# Substitutions in a minibinder against a Synergistota thiamine-binding protein domain-containing protein

Target sequence: MRDVEEMTTCQISFLPIESKNYKDDIKRVLSLIEESGLDLRTGDVSTTVKGSRELIWVLIRNIYETMDPGCRFVLDLKISNICGCG

Starting binder: GPRVKRTYKMRSSDGRKMAALVLDDGTMLIIKDLAEVSEEELRRIEARHPEAAEEIRRIVAAQ

Predicted starting complex, target first:
Amino acid sequence: MRDVEEMTTCQISFLPIESKNYKDDIKRVLSLIEESGLDLRTGDVSTTVKGSRELIWVLIRNIYETMDPGCRFVLDLKISNICGCG
Amino acid sequence: GPRVKRTYKMRSSDGRKMAALVLDDGTMLIIKDLAEVSEEELRRIEARHPEAAEEIRRIVAAQ
């Protein structure tokens, strides 16, 4: 039985600051999101993931720690527990 | 290849024991049910990520 009833959502916007290779920075963050195994929907300026609350926290930490050594950025998050809860 | 940077042990909302392994390159390996990890799946992981497979075996054995 999968954990689809208890759904947490997170809208993730990764904003590189003064980056000469910002497209590569964004592509790397997108690949981290895709590798998380969460349900995802990619929009023009953000990506929304849905799934286990604990996996979402792991993903957020992984994005920050992976990008921190080589990139200045703002990581903008909107996290909600109300999607699909009824 | 990349080494295991961090291991997270957690539970799903239905109580199943899960693990997430994060590797040095940011790769995530997700084990959705530690009670049902097959030897065949472990061998597949071992072929690409031998240290990760060893860590998964340790976690499973500790259950």
């Amino acid at each position: 039985m999968r954990d689809v009833e208890e759904m947490t959502t997170c809208q993730i916007s990764f904003l590189p600051i003064e980056s000469k290779n910002y497209k590569d920075d964004i592509k790397r963050v997108l690949s981290l999101i895709e590798e998380s195994g969460l349900d995802l929907r990619t929009g023009d300026v953000s990506t929304t993931v849905k799934g286990s609350r604990e996996l979402i926290w792991v993903l957020i930490r992984n994005i920050y720690e992976t990008m921190d050594p080589g990139c200045r950025f703002v990581l903008d998050l909107k996290i909600s527990n109300i999607c699909g809860c009824g | 290849g990349p080494r295991v940077k961090r291991t997270y042990k957690m539970r799903s909302s239905d109580g199943r024991k899960m693990a997430a392994l994060v590797l040095d390159d940011g790769t995530m390996l997700i084990i959705k049910d530690l009670a049902e990890v097959s030897e065949e799946e472990l061998r597949r992981i071992e072929a690409r990520h031998p240290e990760a497979a060893e860590e998964i075996r340790r976690i499973v054995a500790a259950q």

All structures and binding outcomes described here were predicted by computation, and none was measured in an assay.

## The binder's sheet and first helix

Step 1 compared Met18→Ile, Arg48→Lys and His49→Tyr with the starting binder, which served as the first template, and the advantage in predicted binding went to the template. These binder positions lay in strand 2, helix 1 and the following loop, respectively. Neither protein could be placed reliably on the target, so no contacts explained the difference.

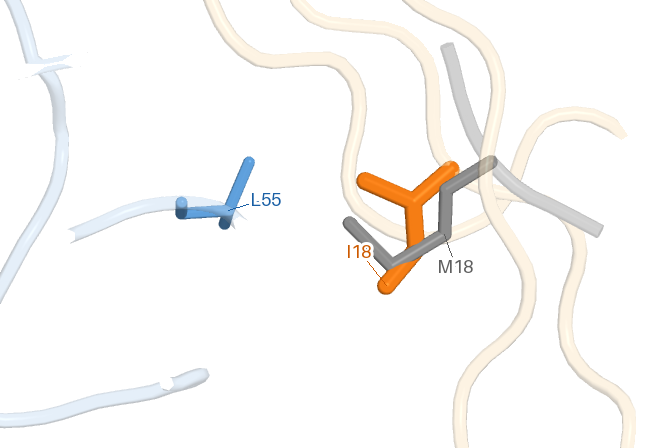
Met18→Ile near target Leu55, with the old side chain in gray, the new one in orange and target residues in blue. Throughout, dashed lines are the polar contacts of just the one model drawn; the description keeps to bonds found in a majority of the models.

For the Tyr8→Gln and Ser12→Lys variant of step 2, the interface was predicted to bind worse. Strand 1 gave up an aromatic ring and gained a long, positively charged side chain. The binding mode remained uncertain, and the decline could not be traced to either change.

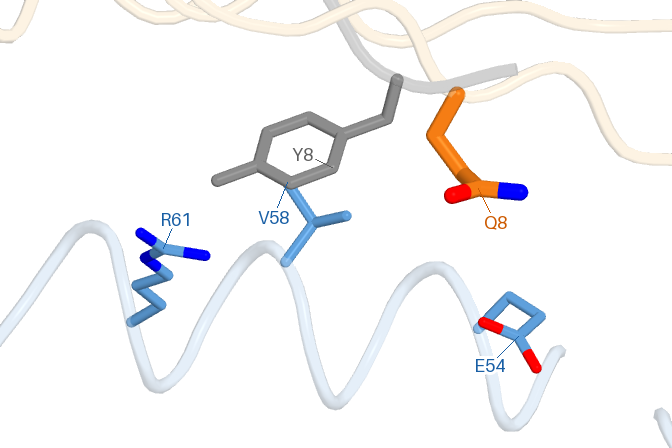
Tyr8→Gln with target Glu54, Val58 and Arg61.

As a result of Gly26→Tyr and Thr27→Lys in step 3, predicted affinity decreased. Both enlarged side chains in strand 3, and the first removed the backbone freedom peculiar to glycine. Without a dependable model of either complex, the cost of these changes at the interface was unknown.

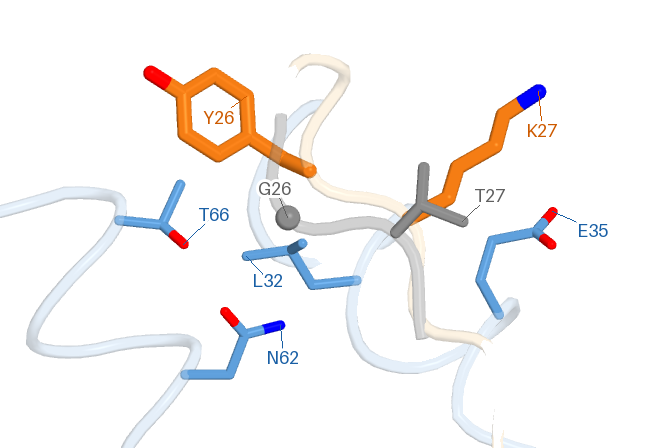
Gly26→Tyr and Thr27→Lys with target Leu32, Glu35, Asn62 and Thr66.

Step 4 set Tyr8→Gln, Val22→Ile and Glu46→Ala against the template, and predicted binding favored the template. The substitutions made strand 1 more polar, added a carbon to strand 2 and removed a charge from helix 1. No well-defined complex emerged to explain the result.

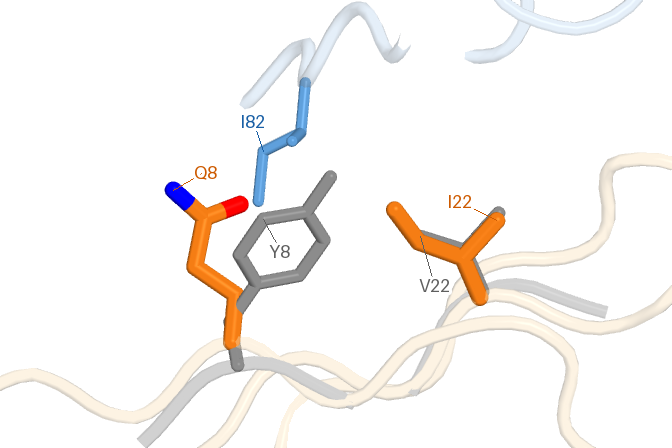
Tyr8→Gln and Val22→Ile near target Ile82, with the template superposed on the variant's pose.

With Tyr8→Phe, Thr27→Lys and Met28→Arg in step 5, the binder was expected to bind less well. Position 8 kept its ring, while strand 3 acquired adjacent positive charges, one replacing a hydrophobic side chain. Its placement was again unresolved, and the starting binder remained the template.

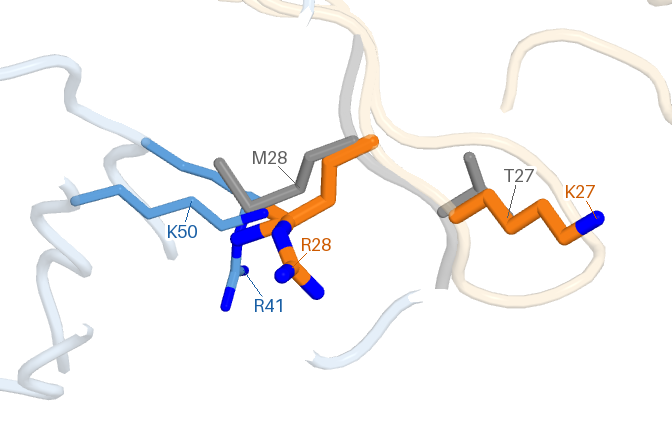
Met28→Arg and Thr27→Lys with target Arg41 and Lys50, with the template superposed on the variant's pose.

## The target's helical face

In step 6, Val22→Ile, Ile30→Ala and Lys32→Asn raised predicted affinity by a large margin. A defined complex now appeared. Binder Ile22, in strand 2, lay against target Asn62. Ala30, in strand 3, formed a main-chain hydrogen bond with target Ser36 and nestled against Leu38 and Leu55, while Asn32 in the next loop only grazed target Ser52 and Leu55.

A small side chain at position 30 may have let the strand come close enough for backbone pairing, although no variant isolated this effect. Val22→Ile had also been part of the unfavorable combination in step 4. All three substitutions entered the template.

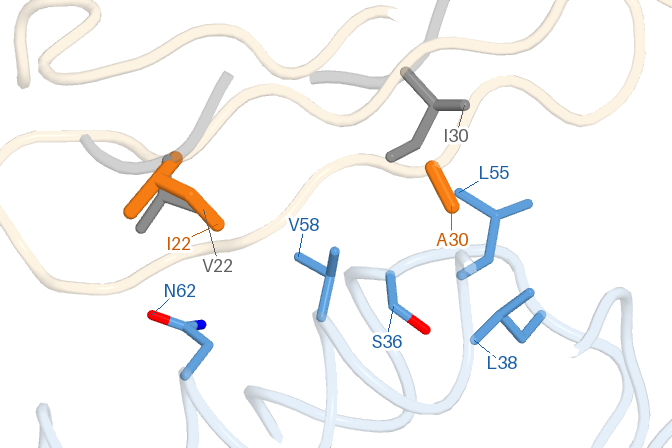
Ile30→Ala and Val22→Ile with target Ser36, Leu38, Leu55, Val58 and Asn62.

Step 7 compared Met18→Ile and Arg48→Lys with this template, and the advantage in predicted binding went to the variant. Binder Met18 had rested on target Ser52 and Leu55, whereas Ile18 touched only the leucine. Lys48 preserved the salt bridge that Arg48 had made with target Glu35. Elsewhere, binder Met10 gained contact with target Val58, and Met28 with Leu55.

The compact, branched isoleucine may have allowed the sheet to seat better on the hydrophobic helix surface. Both substitutions were carried forward. They had fared worse in step 1, alongside His49→Tyr and in a binder with no settled binding mode.

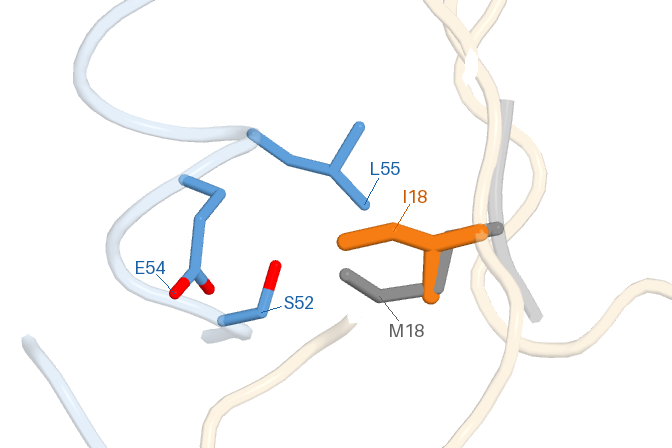
Met18→Ile with target Ser52, Glu54 and Leu55.

For the Met10→Gln, Ile18→Pro and Thr27→His variant of step 8, predicted binding was far worse. Binder Met10 had covered target Glu54, Leu55 and Val58, but Gln10 reached only Glu54. Pro18 still touched Leu55. His27 kept the threonine's contact with target Glu35, added one with Leu32 and hydrogen-bonded to Ser31 and Glu35.

Meanwhile, binder Met28 lost its backbone bond to target Ser36, and both Met28 and Ala30 lost contact with Leu55. The new polar bonds apparently could not compensate for a loosened hydrophobic center, and proline, which lacks an amide hydrogen, may also have distorted strand 2.

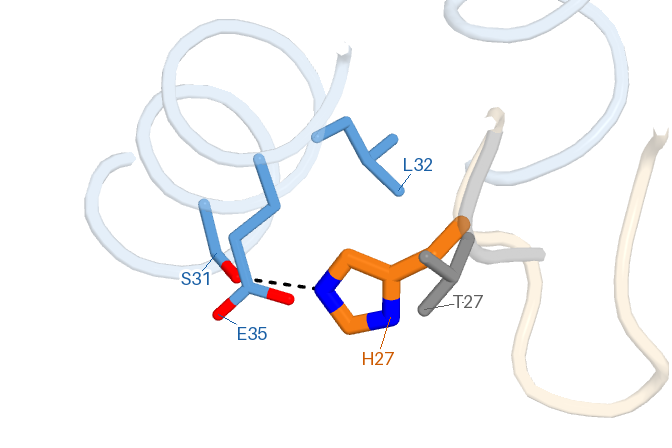
Thr27→His with target Ser31, Leu32 and Glu35.

As a result of Ala20→Val, Met28→Val and Asn32→Ser in step 9, predicted affinity fell sharply, and the binder no longer had a reliable placement. In the template, Met28 had bonded through its backbone to target Ser36 and lain across Leu55, Val58 and Leu59. Ala20 had brushed target Leu55 and Val58, and Asn32 had brushed Leu38 and Leu55. Valine was plausibly too short to replace the methionine, too bulky to replace the alanine, or both.

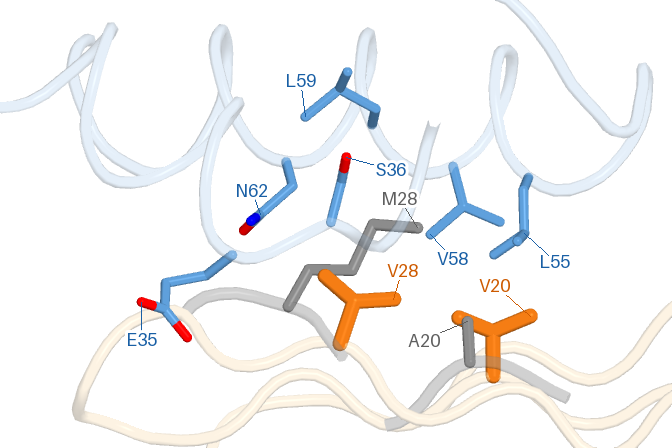
Met28→Val and Ala20→Val with target Glu35, Ser36, Leu55, Val58, Leu59 and Asn62.

## The acidic margins of the site

Step 10 set Arg6→Glu and Ser13→Ala against the template, and predicted binding was roughly tied. Binder Arg6, in strand 1, had formed a salt bridge with target Glu65 while sitting near the like-charged Arg61. Glu6 in the binder made no persistent contact, so an attraction and a repulsion disappeared together.

In the loop, Ser13 had lightly touched target Glu6, Arg53 and Glu54, whereas Ala13 settled against target Glu6. Binder Asp14 also came near the like-charged target Glu5. These effects may have been small or may have cancelled, and the template was retained.

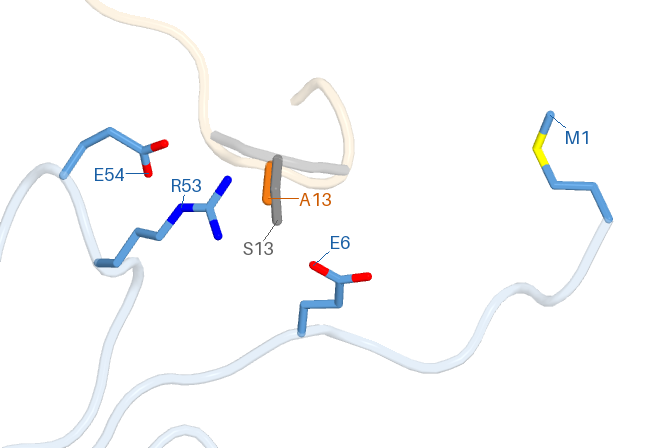
Ser13→Ala with target Met1, Glu6, Arg53 and Glu54.

With Met10→Glu, Thr27→Arg and Ile31→Thr in step 11, the binder was expected to bind far worse, and its position became uncertain. Met10 had lain on target Glu54, Leu55 and Val58, Thr27 had touched Glu35, and Ile31 had just reached Leu55. Glutamate at position 10 would put a negative charge on a hydrophobic patch and beside target Glu54. That reading agreed with step 8, although neither polar replacement of Met10 was tested alone.

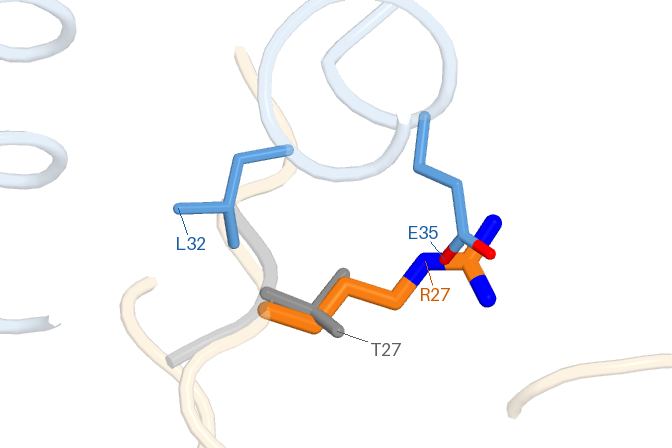
Thr27→Arg with target Leu32 and Glu35, with the variant superposed on the template's pose.

In step 12, Ser12→Ala, His49→Tyr and Glu51→Asp increased predicted affinity. Binder Ser12 had skimmed target Glu6, Ser52 and Glu54, whereas Ala12 rested against Glu5. His49 had scarcely reached target Glu35, but the longer Tyr49 hydrogen-bonded to it. Position 51, in helix 2, had no lasting contact before or after.

Binder Ser13 gained a hydrogen bond to the backbone of target Glu6, and Asp14 moved against Glu5 despite their like charges, while Thr27 eased away from Glu35. Firmer attachment at the margins of the site probably outweighed these costs. All three substitutions were carried forward.

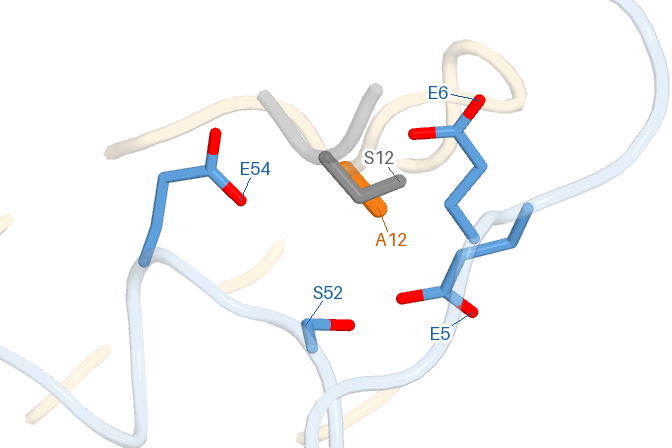
Ser12→Ala with target Glu5, Glu6, Ser52 and Glu54.

Step 13 compared Ala12→His, Ile18→Tyr and Thr27→Gln with the new template, which held a large advantage in predicted binding. The variant had no well-defined binding mode. Binder Ala12 had fitted against target Glu5 and Ile18 against Leu55, so rings at these positions may have crowded the interface. Thr27 had made only glancing contact with target Arg28, Leu32, Glu35 and Asn62, which offered little explanation.

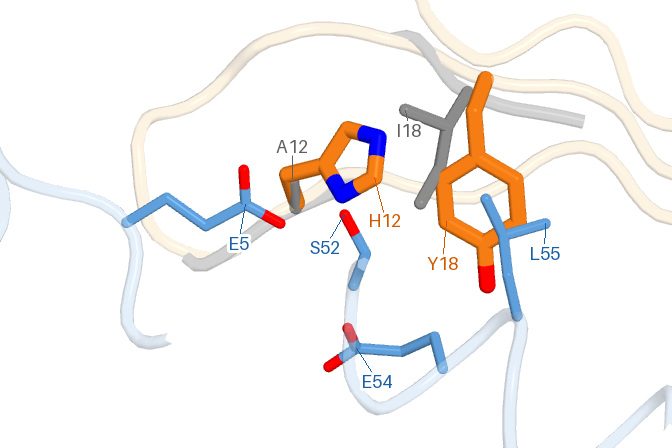
Ile18→Tyr and Ala12→His with target Glu5, Ser52, Glu54 and Leu55, with the variant superposed on the template's pose.

## The binder's strands and connecting loops

For the Tyr8→Ala, Thr27→Leu and Ala30→Glu variant of step 14, the interface was predicted to bind far worse and could not be modelled reliably. Alanine removed the ring that had covered target Val58, and leucine enlarged the lightly engaged position 27. Glu30 introduced bulk and charge where alanine had sat between target Leu38 and Leu55 and bonded to the Ser36 backbone. The result was consistent with the preference for a small residue there suggested by step 6.

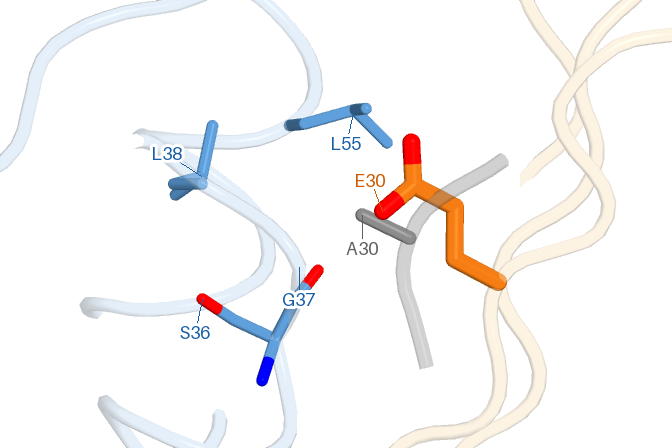
Ala30→Glu with target Ser36, Gly37, Leu38 and Leu55.

As a result of Ala19→Ser, Ile22→Met and Gly26→Pro in step 15, predicted affinity dropped steeply, leaving no dependable complex. Binder Ala19 had been marginally in touch with target Leu55, Ile22 had leaned on Asn62, and the Gly26 backbone had hydrogen-bonded to that same asparagine. Proline's rigid ring could have disturbed this backbone geometry, while methionine gave up the branching that suits a strand. Their separate contributions were not resolved.

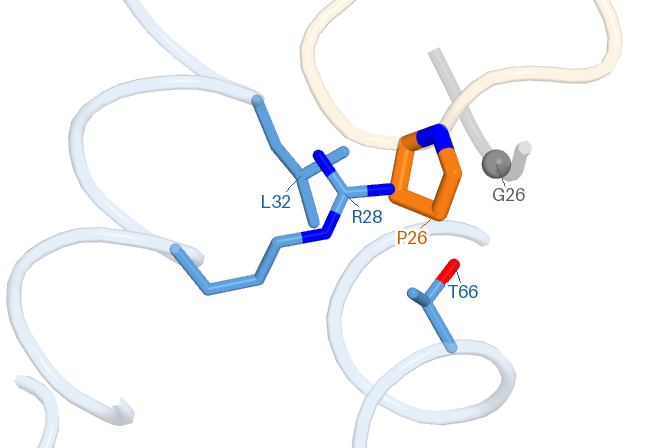
Gly26→Pro with target Arg28, Leu32 and Thr66, with the variant superposed on the template's pose.

Step 16 set Ala12→Leu, Arg16→Glu and Lys48→Ile against the template, and predicted binding strongly favored the template. Binder Arg16, in strand 2, had formed a salt bridge with target Glu5, and Lys48 another with Glu35. The substitutions reversed the first charge, erased the second and added bulk where Ala12 had met Glu5. The variant's placement was uncertain, but lost charge pairing was a likely contributor.

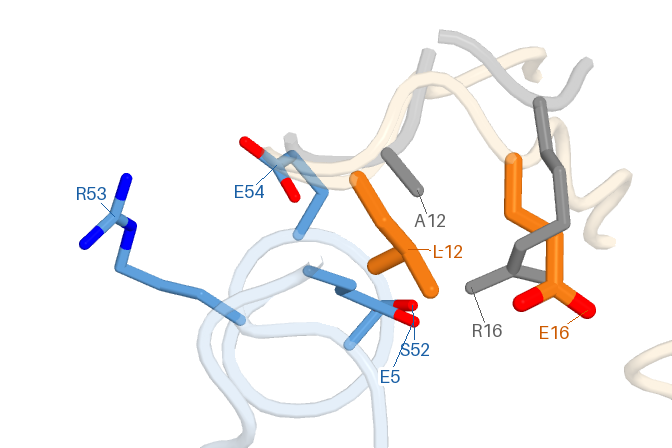
Ala12→Leu and Arg16→Glu with target Glu5, Ser52, Arg53 and Glu54, with the variant superposed on the template's pose.

With Ser13→Asp, Ala20→Asp and Asp25→Glu in step 17, the binder was expected to bind much less well, and no clear binding mode remained. Ser13 had touched target Glu5 and bonded to the Glu6 backbone, so aspartate there would face acidic neighbors. Ala20 had sat on target Val58, a poor place to bury a charge. The substitution at loop position 25, whose backbone had bonded to target Arg28, was chemically the mildest.

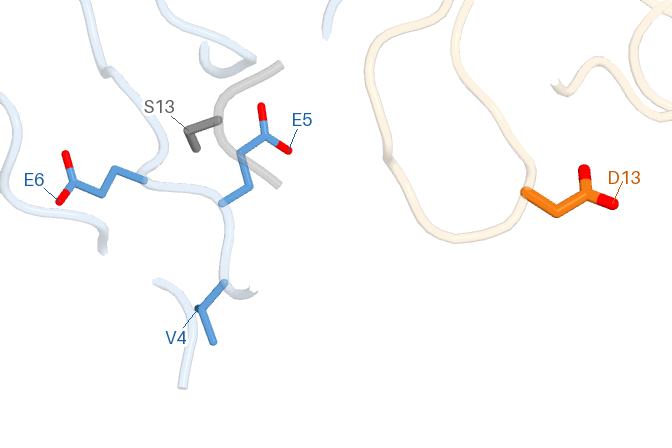
Ser13→Asp with target Val4, Glu5 and Glu6, with the variant superposed on the template's pose.

In step 18, Tyr8→Trp and Ile18→Phe lowered predicted affinity by a large margin. Binder Tyr8 had lain on target Val58 and Ile18 on Leu55, but the variant could not be positioned reliably. Both replacements were hydrophobic and larger, which suggested that shape mattered as well as hydrophobicity, in line with the tyrosine tried at position 18 in step 13.

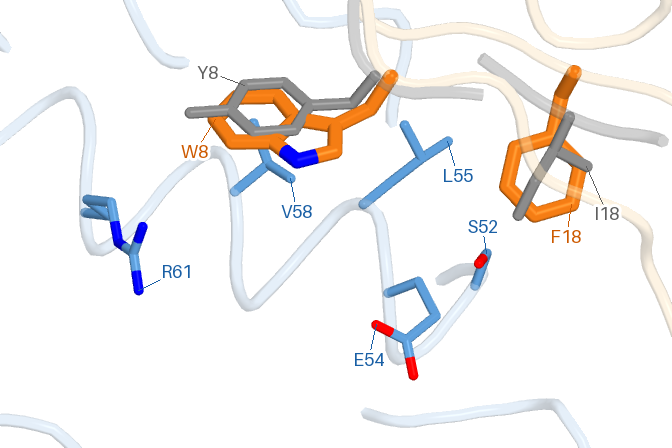
Tyr8→Trp and Ile18→Phe with target Ser52, Glu54, Leu55, Val58 and Arg61.

## The interface as a whole

The best design was the template from step 12, which carried Ser12→Ala, Met18→Ile, Val22→Ile, Ile30→Ala, Lys32→Asn, Arg48→Lys, His49→Tyr and Glu51→Asp. It was predicted to bind far better than the starting binder, with a confidently modelled interface.

Final binder: GPRVKRTYKMRASDGRKIAALILDDGTMLAINDLAEVSEEELRRIEAKYPDAAEEIRRIVAAQ

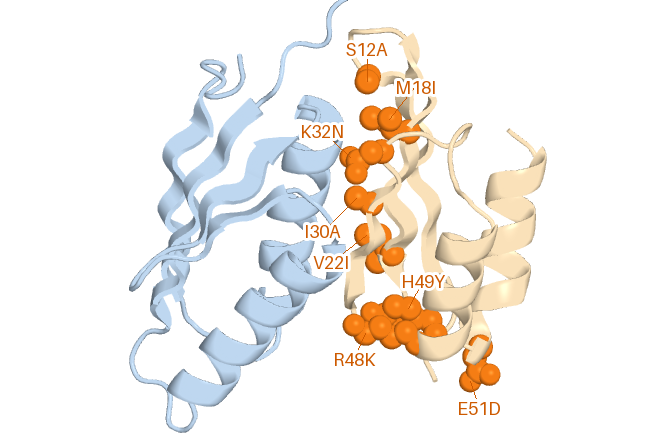
The final complex, with the target in pale blue, the binder in pale orange and side chains that differed from the start as orange spheres.

Because substitutions were always combined, the preferences at individual positions remained inferences. The predictions favored a closely fitted hydrophobic sheet over target Leu38, Leu55, Val58 and Leu59. This called for tyrosine at binder position 8, methionine at 10 and 28, isoleucine at 18, and small alanines at 20 and 30. The backbones of positions 28 and 30 bonded to target Ser36, while Ile22 and the Gly26 backbone engaged Asn62, and the Asp25 backbone engaged Arg28.

At the acidic margins, the predictions favored positive charges and hydrogen-bond donors: binder Arg16 for target Glu5, and Lys48 with Tyr49 for Glu35. Small, uncharged residues at binder positions 12 and 13 suited the target's N-terminal segment.

The predictions disfavored combinations that placed polar or charged side chains on the hydrophobic patch, enlarged positions 12, 20 or 30, put an aromatic ring at 18, introduced proline into the strands, or added negative charge opposite target Glu5 and Glu6.